Student: The target is a glycosyl hydrolase 115 C-terminal domain-containing protein from Clostridiaceae.

Target sequence: MDVAIKFPICNIIACEDIAINSEQKMYICNPFTGSSGKIMKRFFTYTVIQGIPNGEQIFKIQLLDSGNKLVKQTDETKVKVEENLIRAKTQWTNIMFQQSGEHSLRVLLKCNNFFEVIGSSNLYIK

Starting antibody Fv: VH: EVQLQESGPGLVKPGGSLSLSCAASGFSISNYRLSWVRQTPERGLEWVAYIGAFEGLTYAPSTVKGRFTVSRDNAKNTLYLQMNSLTSEDTAVYYCAADDVWGPSLEEYWGQGTLVTVSS VL: DIQMTQSPASLSASVGDRVTITCRASENIDDYLAWYQQKPGKSPKLLVYNADSLAEGVPSRFSGSGSGTDFSLTISSLQPEDFATYYCQHSSVYTITFGSGTKLEIK

This is the structural model for those sequences.
Amino acid sequence: MDVAIKFPICNIIACEDIAINSEQKMYICNPFTGSSGKIMKRFFTYTVIQGIPNGEQIFKIQLLDSGNKLVKQTDETKVKVEENLIRAKTQWTNIMFQQSGEHSLRVLLKCNNFFEVIGSSNLYIK
Amino acid sequence: EVQLQESGPGLVKPGGSLSLSCAASGFSISNYRLSWVRQTPERGLEWVAYIGAFEGLTYAPSTVKGRFTVSRDNAKNTLYLQMNSLTSEDTAVYYCAADDVWGPSLEEYWGQGTLVTVSS
Amino acid sequence: DIQMTQSPASLSASVGDRVTITCRASENIDDYLAWYQQKPGKSPKLLVYNADSLAEGVPSRFSGSGSGTDFSLTISSLQPEDFATYYCQHSSVYTITFGSGTKLEIK
Repeated sequence: MDVAIKFPICNIIACEDIAINSEQKMYICNPFTGSSGKIMKRFFTYTVIQGIPNGEQIFKIQLLDSGNKLVKQTDETKVKVEENLIRAKTQWTNIMFQQSGEHSLRVLLKCNNFFEVIGSSNLYIK
Repeated sequence: EVQLQESGPGLVKPGGSLSLSCAASGFSISNYRLSWVRQTPERGLEWVAYIGAFEGLTYAPSTVKGRFTVSRDNAKNTLYLQMNSLTSEDTAVYYCAADDVWGPSLEEYWGQGTLVTVSS
Repeated sequence: DIQMTQSPASLSASVGDRVTITCRASENIDDYLAWYQQKPGKSPKLLVYNADSLAEGVPSRFSGSGSGTDFSLTISSLQPEDFATYYCQHSSVYTITFGSGTKLEIK
């Protein structure tokens, strides 16, 4: 194992859809940073994690409201990492926001016996 | 050869402030989640702050939130705890601890503890 | 917040005994539970993490088990150096919670 200590670089973006064509090209459709309504029936997040050790890694994503309370989270996702990279598409359905204001999507990586936040982005809910 | 060493013991009056430091030697703290844990015979071990390895986010329980602030200085290889508005309930032995986030198994280091006494 | 209920609070045993200490979480914590040993005047020492993974250098007479809400630490044949206080611990993303401890004393 030649894992060097690195700060992973994590980017997450919310969008209306993610499509992959027959040539394996990805399209992130209508990315957004907020919603004018308190209900989102369906949306996606695309997550890229760079500088992560190869091998089995576990991550999850949390959506928090403006008071840092959990709105929803994904199940833990087990990934066999190659080339120090994770790329993940996540579908979110039937999200009801109880609070307006700045919400956050947080990407969490399992570090032995605990999870660490490795990246985030904001969603503003009117 | 690995060592965490808390600053020496402190005596402070209620309402006062105290800053603790924890110096690491034999390893670099930059790969580590860093924590402060305190202990009394009556309450046992109680976590009071931690700072993450990656985003530098800090966390504290409601019992000390707003009064205690954890920070790290990776260049000085040192962890800090700023304690404000102290009461007698904050009297305890304070430990610093470091958790390796990348190792093949969980590696954890603890300081030897430093007594903080809050009394008039 | 997650609460960790540890039992018994104290336990007397003889060298060679098999002892088991339990820890119950107030909600499902999967296998994210650790066990610590602490001798008087010393800092805590990690024994077990992820419920059943033995930390480096810990003797094989120690074992952890459980998942969800119910966990145990077992010492299969108690040695003189094992008389100590034992704590369970859970770490979530945002909080760290210790059990109240089990003091293991020589009979």

Tutor: The structures and outcomes we discuss are all computed predictions, not laboratory measurements.

Student: Numbering sequentially along each chain, the first candidate is VH E55L in CDR-H2. What happens?

Tutor: VH Glu55 lies against the target's Val117 and Ile118. With leucine, the design is predicted to bind more tightly and becomes the baseline. Leucine keeps both contacts and adds target Gly119. A nonpolar side chain probably suits this hydrophobic stretch of strand better than a carboxylate does.

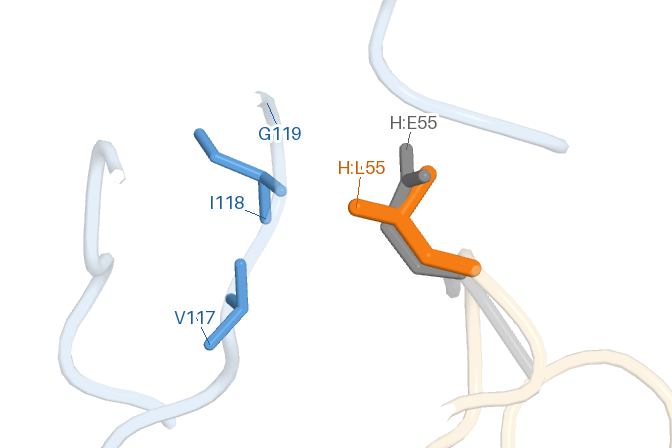
VH E55L is shown with the old side chain in gray, the new one in orange, and target Val117, Ile118 and Gly119 in blue. Throughout, dashed lines are the polar contacts of just the one model drawn; a bond that most other predictions lack is treated as absent in the text.

Student: What about VL Y94D, in CDR-L3?

Tutor: The tyrosine rests on target Gln62 and hydrogen-bonds to it. Predicted binding is stronger with aspartate, so this replacement joins the baseline. VL Asp94 forms a salt bridge with target Arg106, which likely explains the gain. Elsewhere, VH Phe54 picks up contacts with target Leu109 and Cys111, plus a backbone hydrogen bond to Glu116.

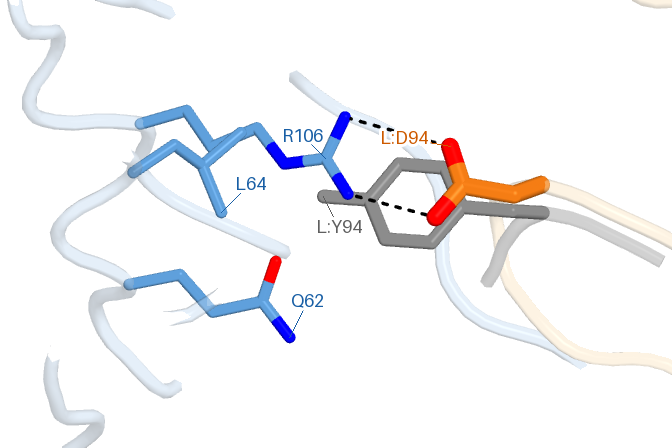
VL Y94D is shown with target Gln62, Leu64 and Arg106.

Student: VH Arg33, in CDR-H1, sits against target Phe114. How does R33S fare?

Tutor: It comes out far behind in the prediction. Serine still touches Phe114, but hydrogen bonds from VH Phe54 to target Glu116 and from VL Tyr32 to target Lys110 disappear, although VH Tyr50 gains one to Glu116. Arginine's length or charge may help organize the surrounding interface.

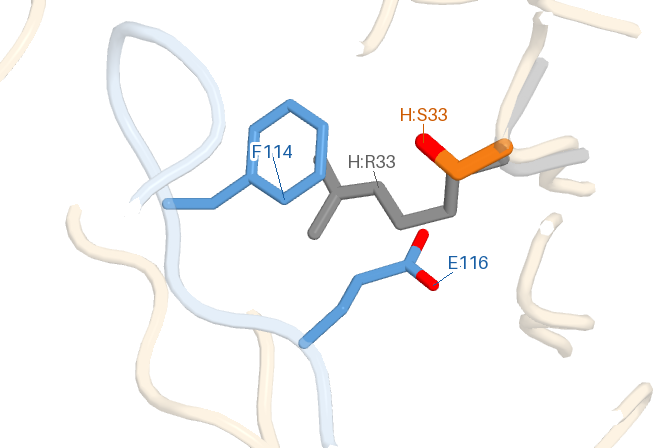
VH R33S appears beside target Phe114 and Glu116.

Student: And VH P104F, in CDR-H3?

Tutor: The proline only grazes target Asn112. Predicted binding is essentially unchanged, and the baseline stays. Phenylalanine finds no lasting contact with the target, so its extra hydrophobic surface apparently goes unused.

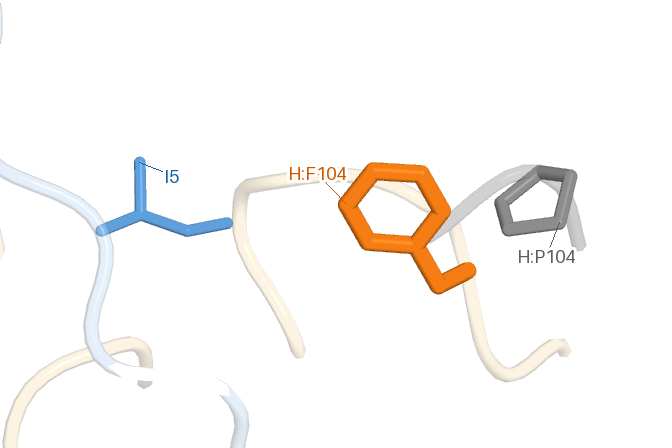
VH P104F is drawn with target Ile5.

Student: VL Val93 touches the target's Leu108, Phe115 and Glu116. What does V93R do?

Tutor: It is predicted to impair binding severely. Arginine makes no stable target contact, and VL Tyr32 loses its packing against target Glu76 and its hydrogen bond to Lys110. A long, charged side chain seems poorly suited to the largely nonpolar spot that valine occupies.

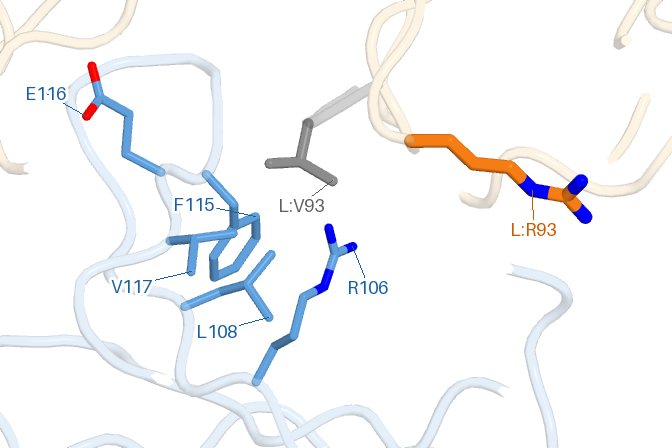
VL V93R is shown among target Arg106, Leu108, Phe115, Glu116 and Val117.

Student: How does the candidate with VH Y59W compare?

Tutor: This CDR-H2 tyrosine just brushes target Val117. The tryptophan version is predicted to bind more weakly. Its larger ring does settle against Val117, but VH Phe54 loses its contacts with target Leu109 and Cys111 and its backbone bond to Glu116. The local gain may come at the cost of shifting the loop.

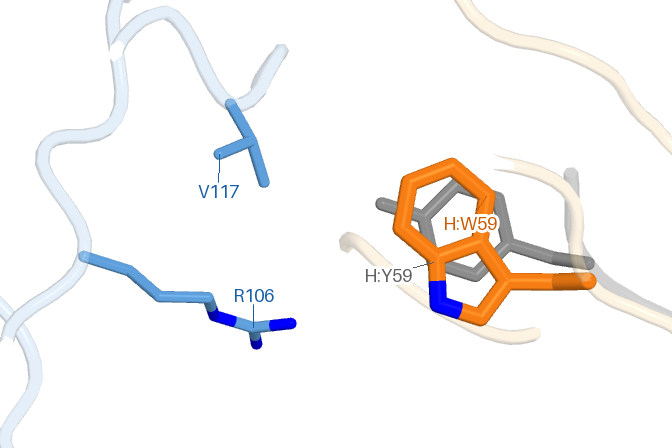
VH Y59W appears with target Arg106 and Val117.

Student: In the same loop, what comes of VH A53K?

Tutor: The alanine touches target Phe7 and makes a backbone hydrogen bond to Glu116. Predicted binding is much weaker with lysine. Both interactions survive, and the only loss is VH Phe54's contact with target Phe7. Crowding is possible, but the contacts don't explain so large a drop.

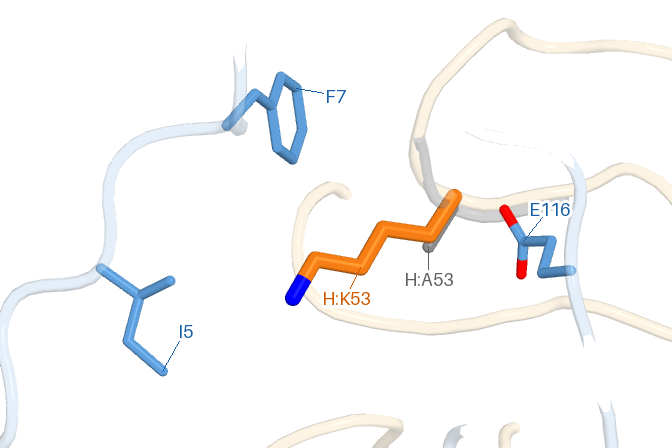
VH A53K is drawn with target Ile5, Phe7 and Glu116.

Student: VH Tyr50 makes only glancing contact with target Phe115. What is the prediction for Y50Q?

Tutor: That candidate comes out behind the baseline. Glutamine has no persistent target contact, and VH Phe54 loses the same three interactions as with VH Y59W. The tyrosine ring may therefore matter indirectly, by supporting the shape of CDR-H2.

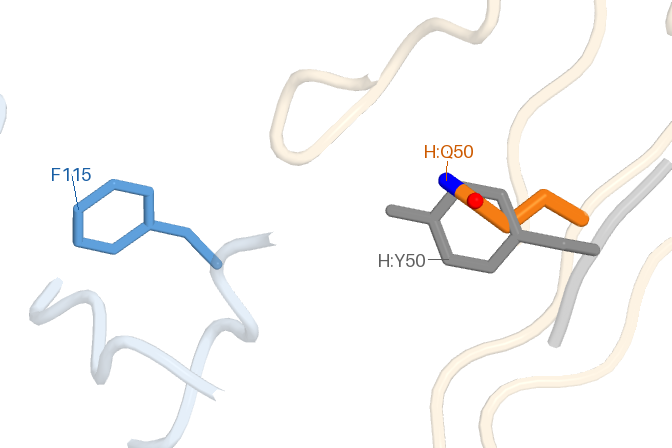
VH Y50Q is shown beside target Phe115.

Student: Back at VL Val93, which meets target Leu108, Phe115 and Glu116, what about V93L?

Tutor: This replacement is predicted to impair binding. Leucine keeps Leu108 and Glu116 and trades Phe115 for Val117. Meanwhile, the salt bridge between VL Asp94 and target Arg106 goes, as does VH Phe54's backbone bond. Together with the arginine result, this suggests that the site needs valine's compact shape as well as its nonpolar character.

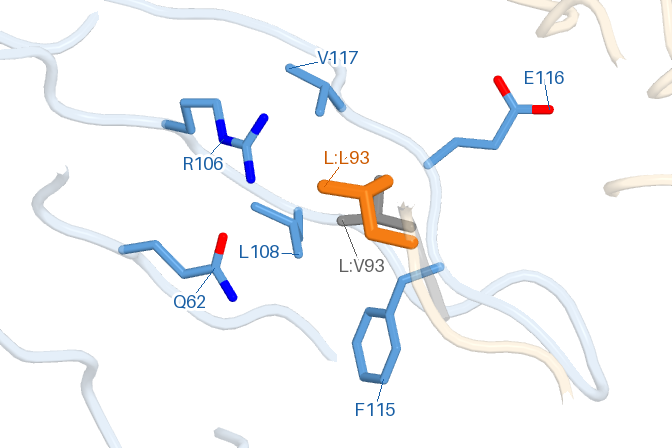
VL V93L appears among target Gln62, Arg106, Leu108, Phe115, Glu116 and Val117.

Student: In the baseline, VH Leu55 lies on target Val117 and Ile118. How does L55F do?

Tutor: It is predicted to bind far more weakly. Phenylalanine holds both contacts and reaches target Gly119, but neighboring VH Phe54 loses target Leu109 and its backbone bond to Glu116. Since leucine beats both glutamate and phenylalanine, the position seems to favor a moderately sized aliphatic group.

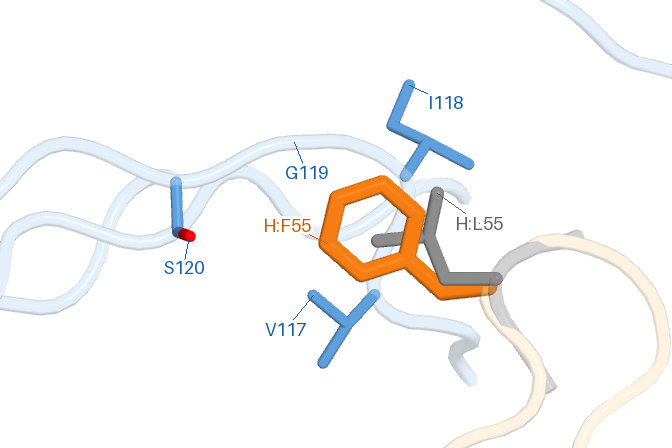
VH L55F is shown along target Val117, Ile118, Gly119 and Ser120.

Student: What happens with VH G52L?

Tutor: The glycine has only marginal contact with target Glu116. Predicted binding is weaker with leucine. The new side chain presses against target Glu116 and Val117, and CDR-H3 gains contacts too. However, VH Phe54 loses target Leu109 and Cys111, and VL Tyr32 loses its bond to target Lys110. Making room for a side chain here probably disturbs a better fit elsewhere.

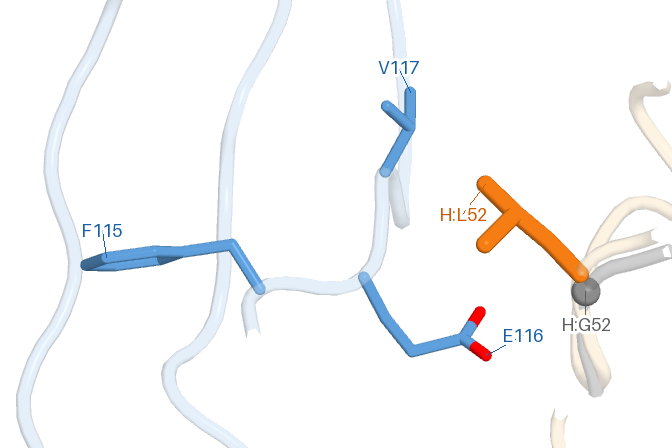
VH G52L is drawn with target Phe115, Glu116 and Val117.

Student: Returning to VH Pro104 and its faint contact with target Asn112, what does P104I give?

Tutor: It comes out about level, so proline stays. Like phenylalanine, isoleucine fails to engage the target consistently. A few contacts shift elsewhere, including the loss of VH Asp100's backbone bond to Asn112, with little net effect. This side chain appears peripheral to the interface.

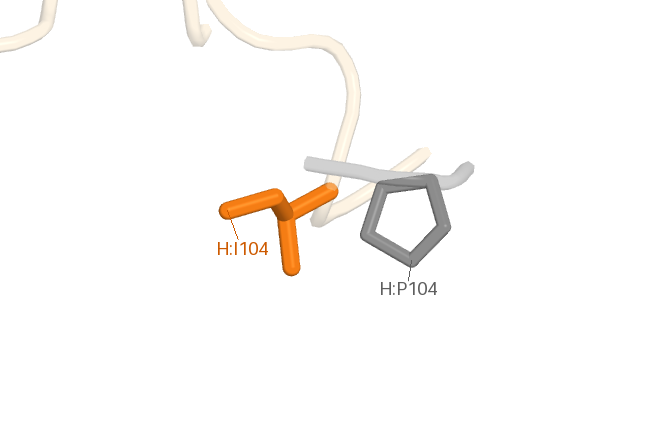
VH P104I is shown with no target residue near enough to draw.

Student: And VL S91D, in CDR-L3?

Tutor: The serine lightly touches target Asn113 and Phe114. Aspartate is predicted to improve binding and is carried into the baseline. It only skims Phe114, so direct contact doesn't explain the gain. VH Ser105 acquires a backbone hydrogen bond to target Asn112, and VL Asp30 is no longer close to the like-charged target Glu76, although VL Tyr32 loses its hold on target Lys110. The benefit may come from this resettling of the loops.

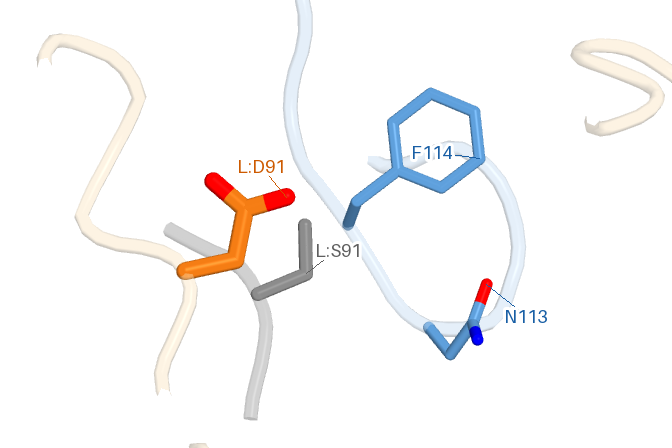
VL S91D appears beside target Asn113 and Phe114.

Student: VL Tyr49, a framework residue, rests against target Asn113. What about Y49V?

Tutor: Predicted binding hardly moves, and the baseline keeps tyrosine. Valine also reaches Asn113, with nothing changing elsewhere, so this contact apparently doesn't require an aromatic ring.

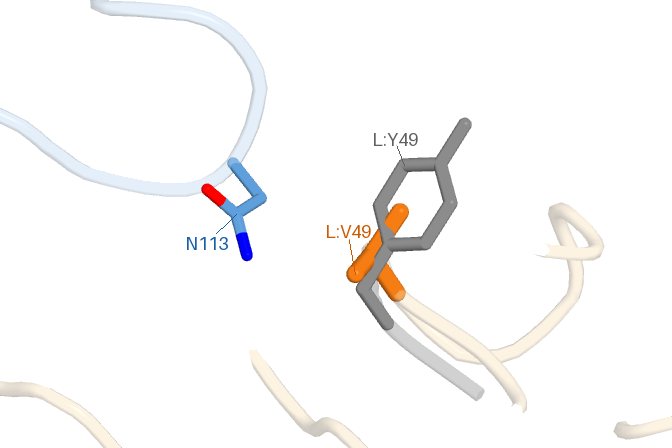
VL Y49V is shown with target Asn113.

Student: How does VH R33L fare, replacing the arginine that lies on target Phe114?

Tutor: It falls far behind in the prediction. Leucine touches both Phe114 and target Glu116, but backbone bonds from VH Phe54 to Glu116 and from VH Gly103 to target Asn112 are lost, and VL Asp30 is again near target Glu76. Serine and leucine both retain Phe114, so that contact alone seems insufficient. Arginine's positive charge may matter near Glu116, though no salt bridge is modelled.

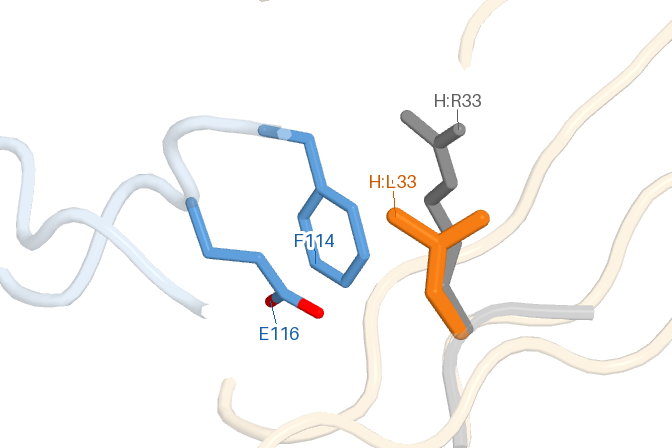
VH R33L is drawn with target Phe114 and Glu116.

Student: Which design is best overall?

Tutor: The one combining VH E55L, VL Y94D and VL S91D. It is predicted to bind far more tightly than the starting antibody, and its interface is modelled with confidence.

Final sequence: VH: EVQLQESGPGLVKPGGSLSLSCAASGFSISNYRLSWVRQTPERGLEWVAYIGAFLGLTYAPSTVKGRFTVSRDNAKNTLYLQMNSLTSEDTAVYYCAADDVWGPSLEEYWGQGTLVTVSS VL: DIQMTQSPASLSASVGDRVTITCRASENIDDYLAWYQQKPGKSPKLLVYNADSLAEGVPSRFSGSGSGTDFSLTISSLQPEDFATYYCQHDSVDTITFGSGTKLEIK

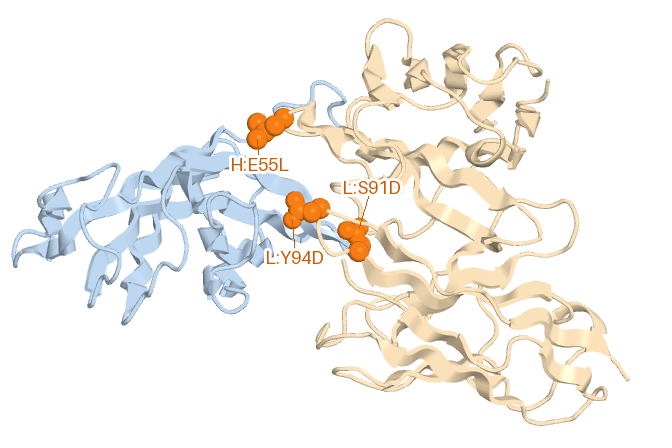
The whole final complex shows the target in pale blue and the binder in pale orange, with side chains that differ from the start as orange spheres.

Student: So what does this target want from a binder?

Tutor: The predictions favor nonpolar coverage of its strands and adjoining loops. Aromatic VH Phe54 and Trp102 share target Phe7, Pro8 and Leu109, while VH Val101 covers target Cys111 and Phe114, though no candidate tests those three binder positions. Size matters: leucine is favored at VH 55, against target Val117 and Ile118, and valine at VL 93, against target Leu108.

Around that core, they favor VL Asp94 pairing with target Arg106, aspartate at VL 91, and arginine at VH 33, with CDR-H3 making backbone bonds to target Asn112. CDR-H2 does best keeping small Gly52 and Ala53 and its tyrosines at 50 and 59.

They disfavor extra bulk in CDR-H2 or at VL 93, and removal of VH Arg33. Added contacts repeatedly fail to pay off when VH Phe54 loses its own. VH 104 and VL 49 tolerate the replacements tried, but offer no predicted gain.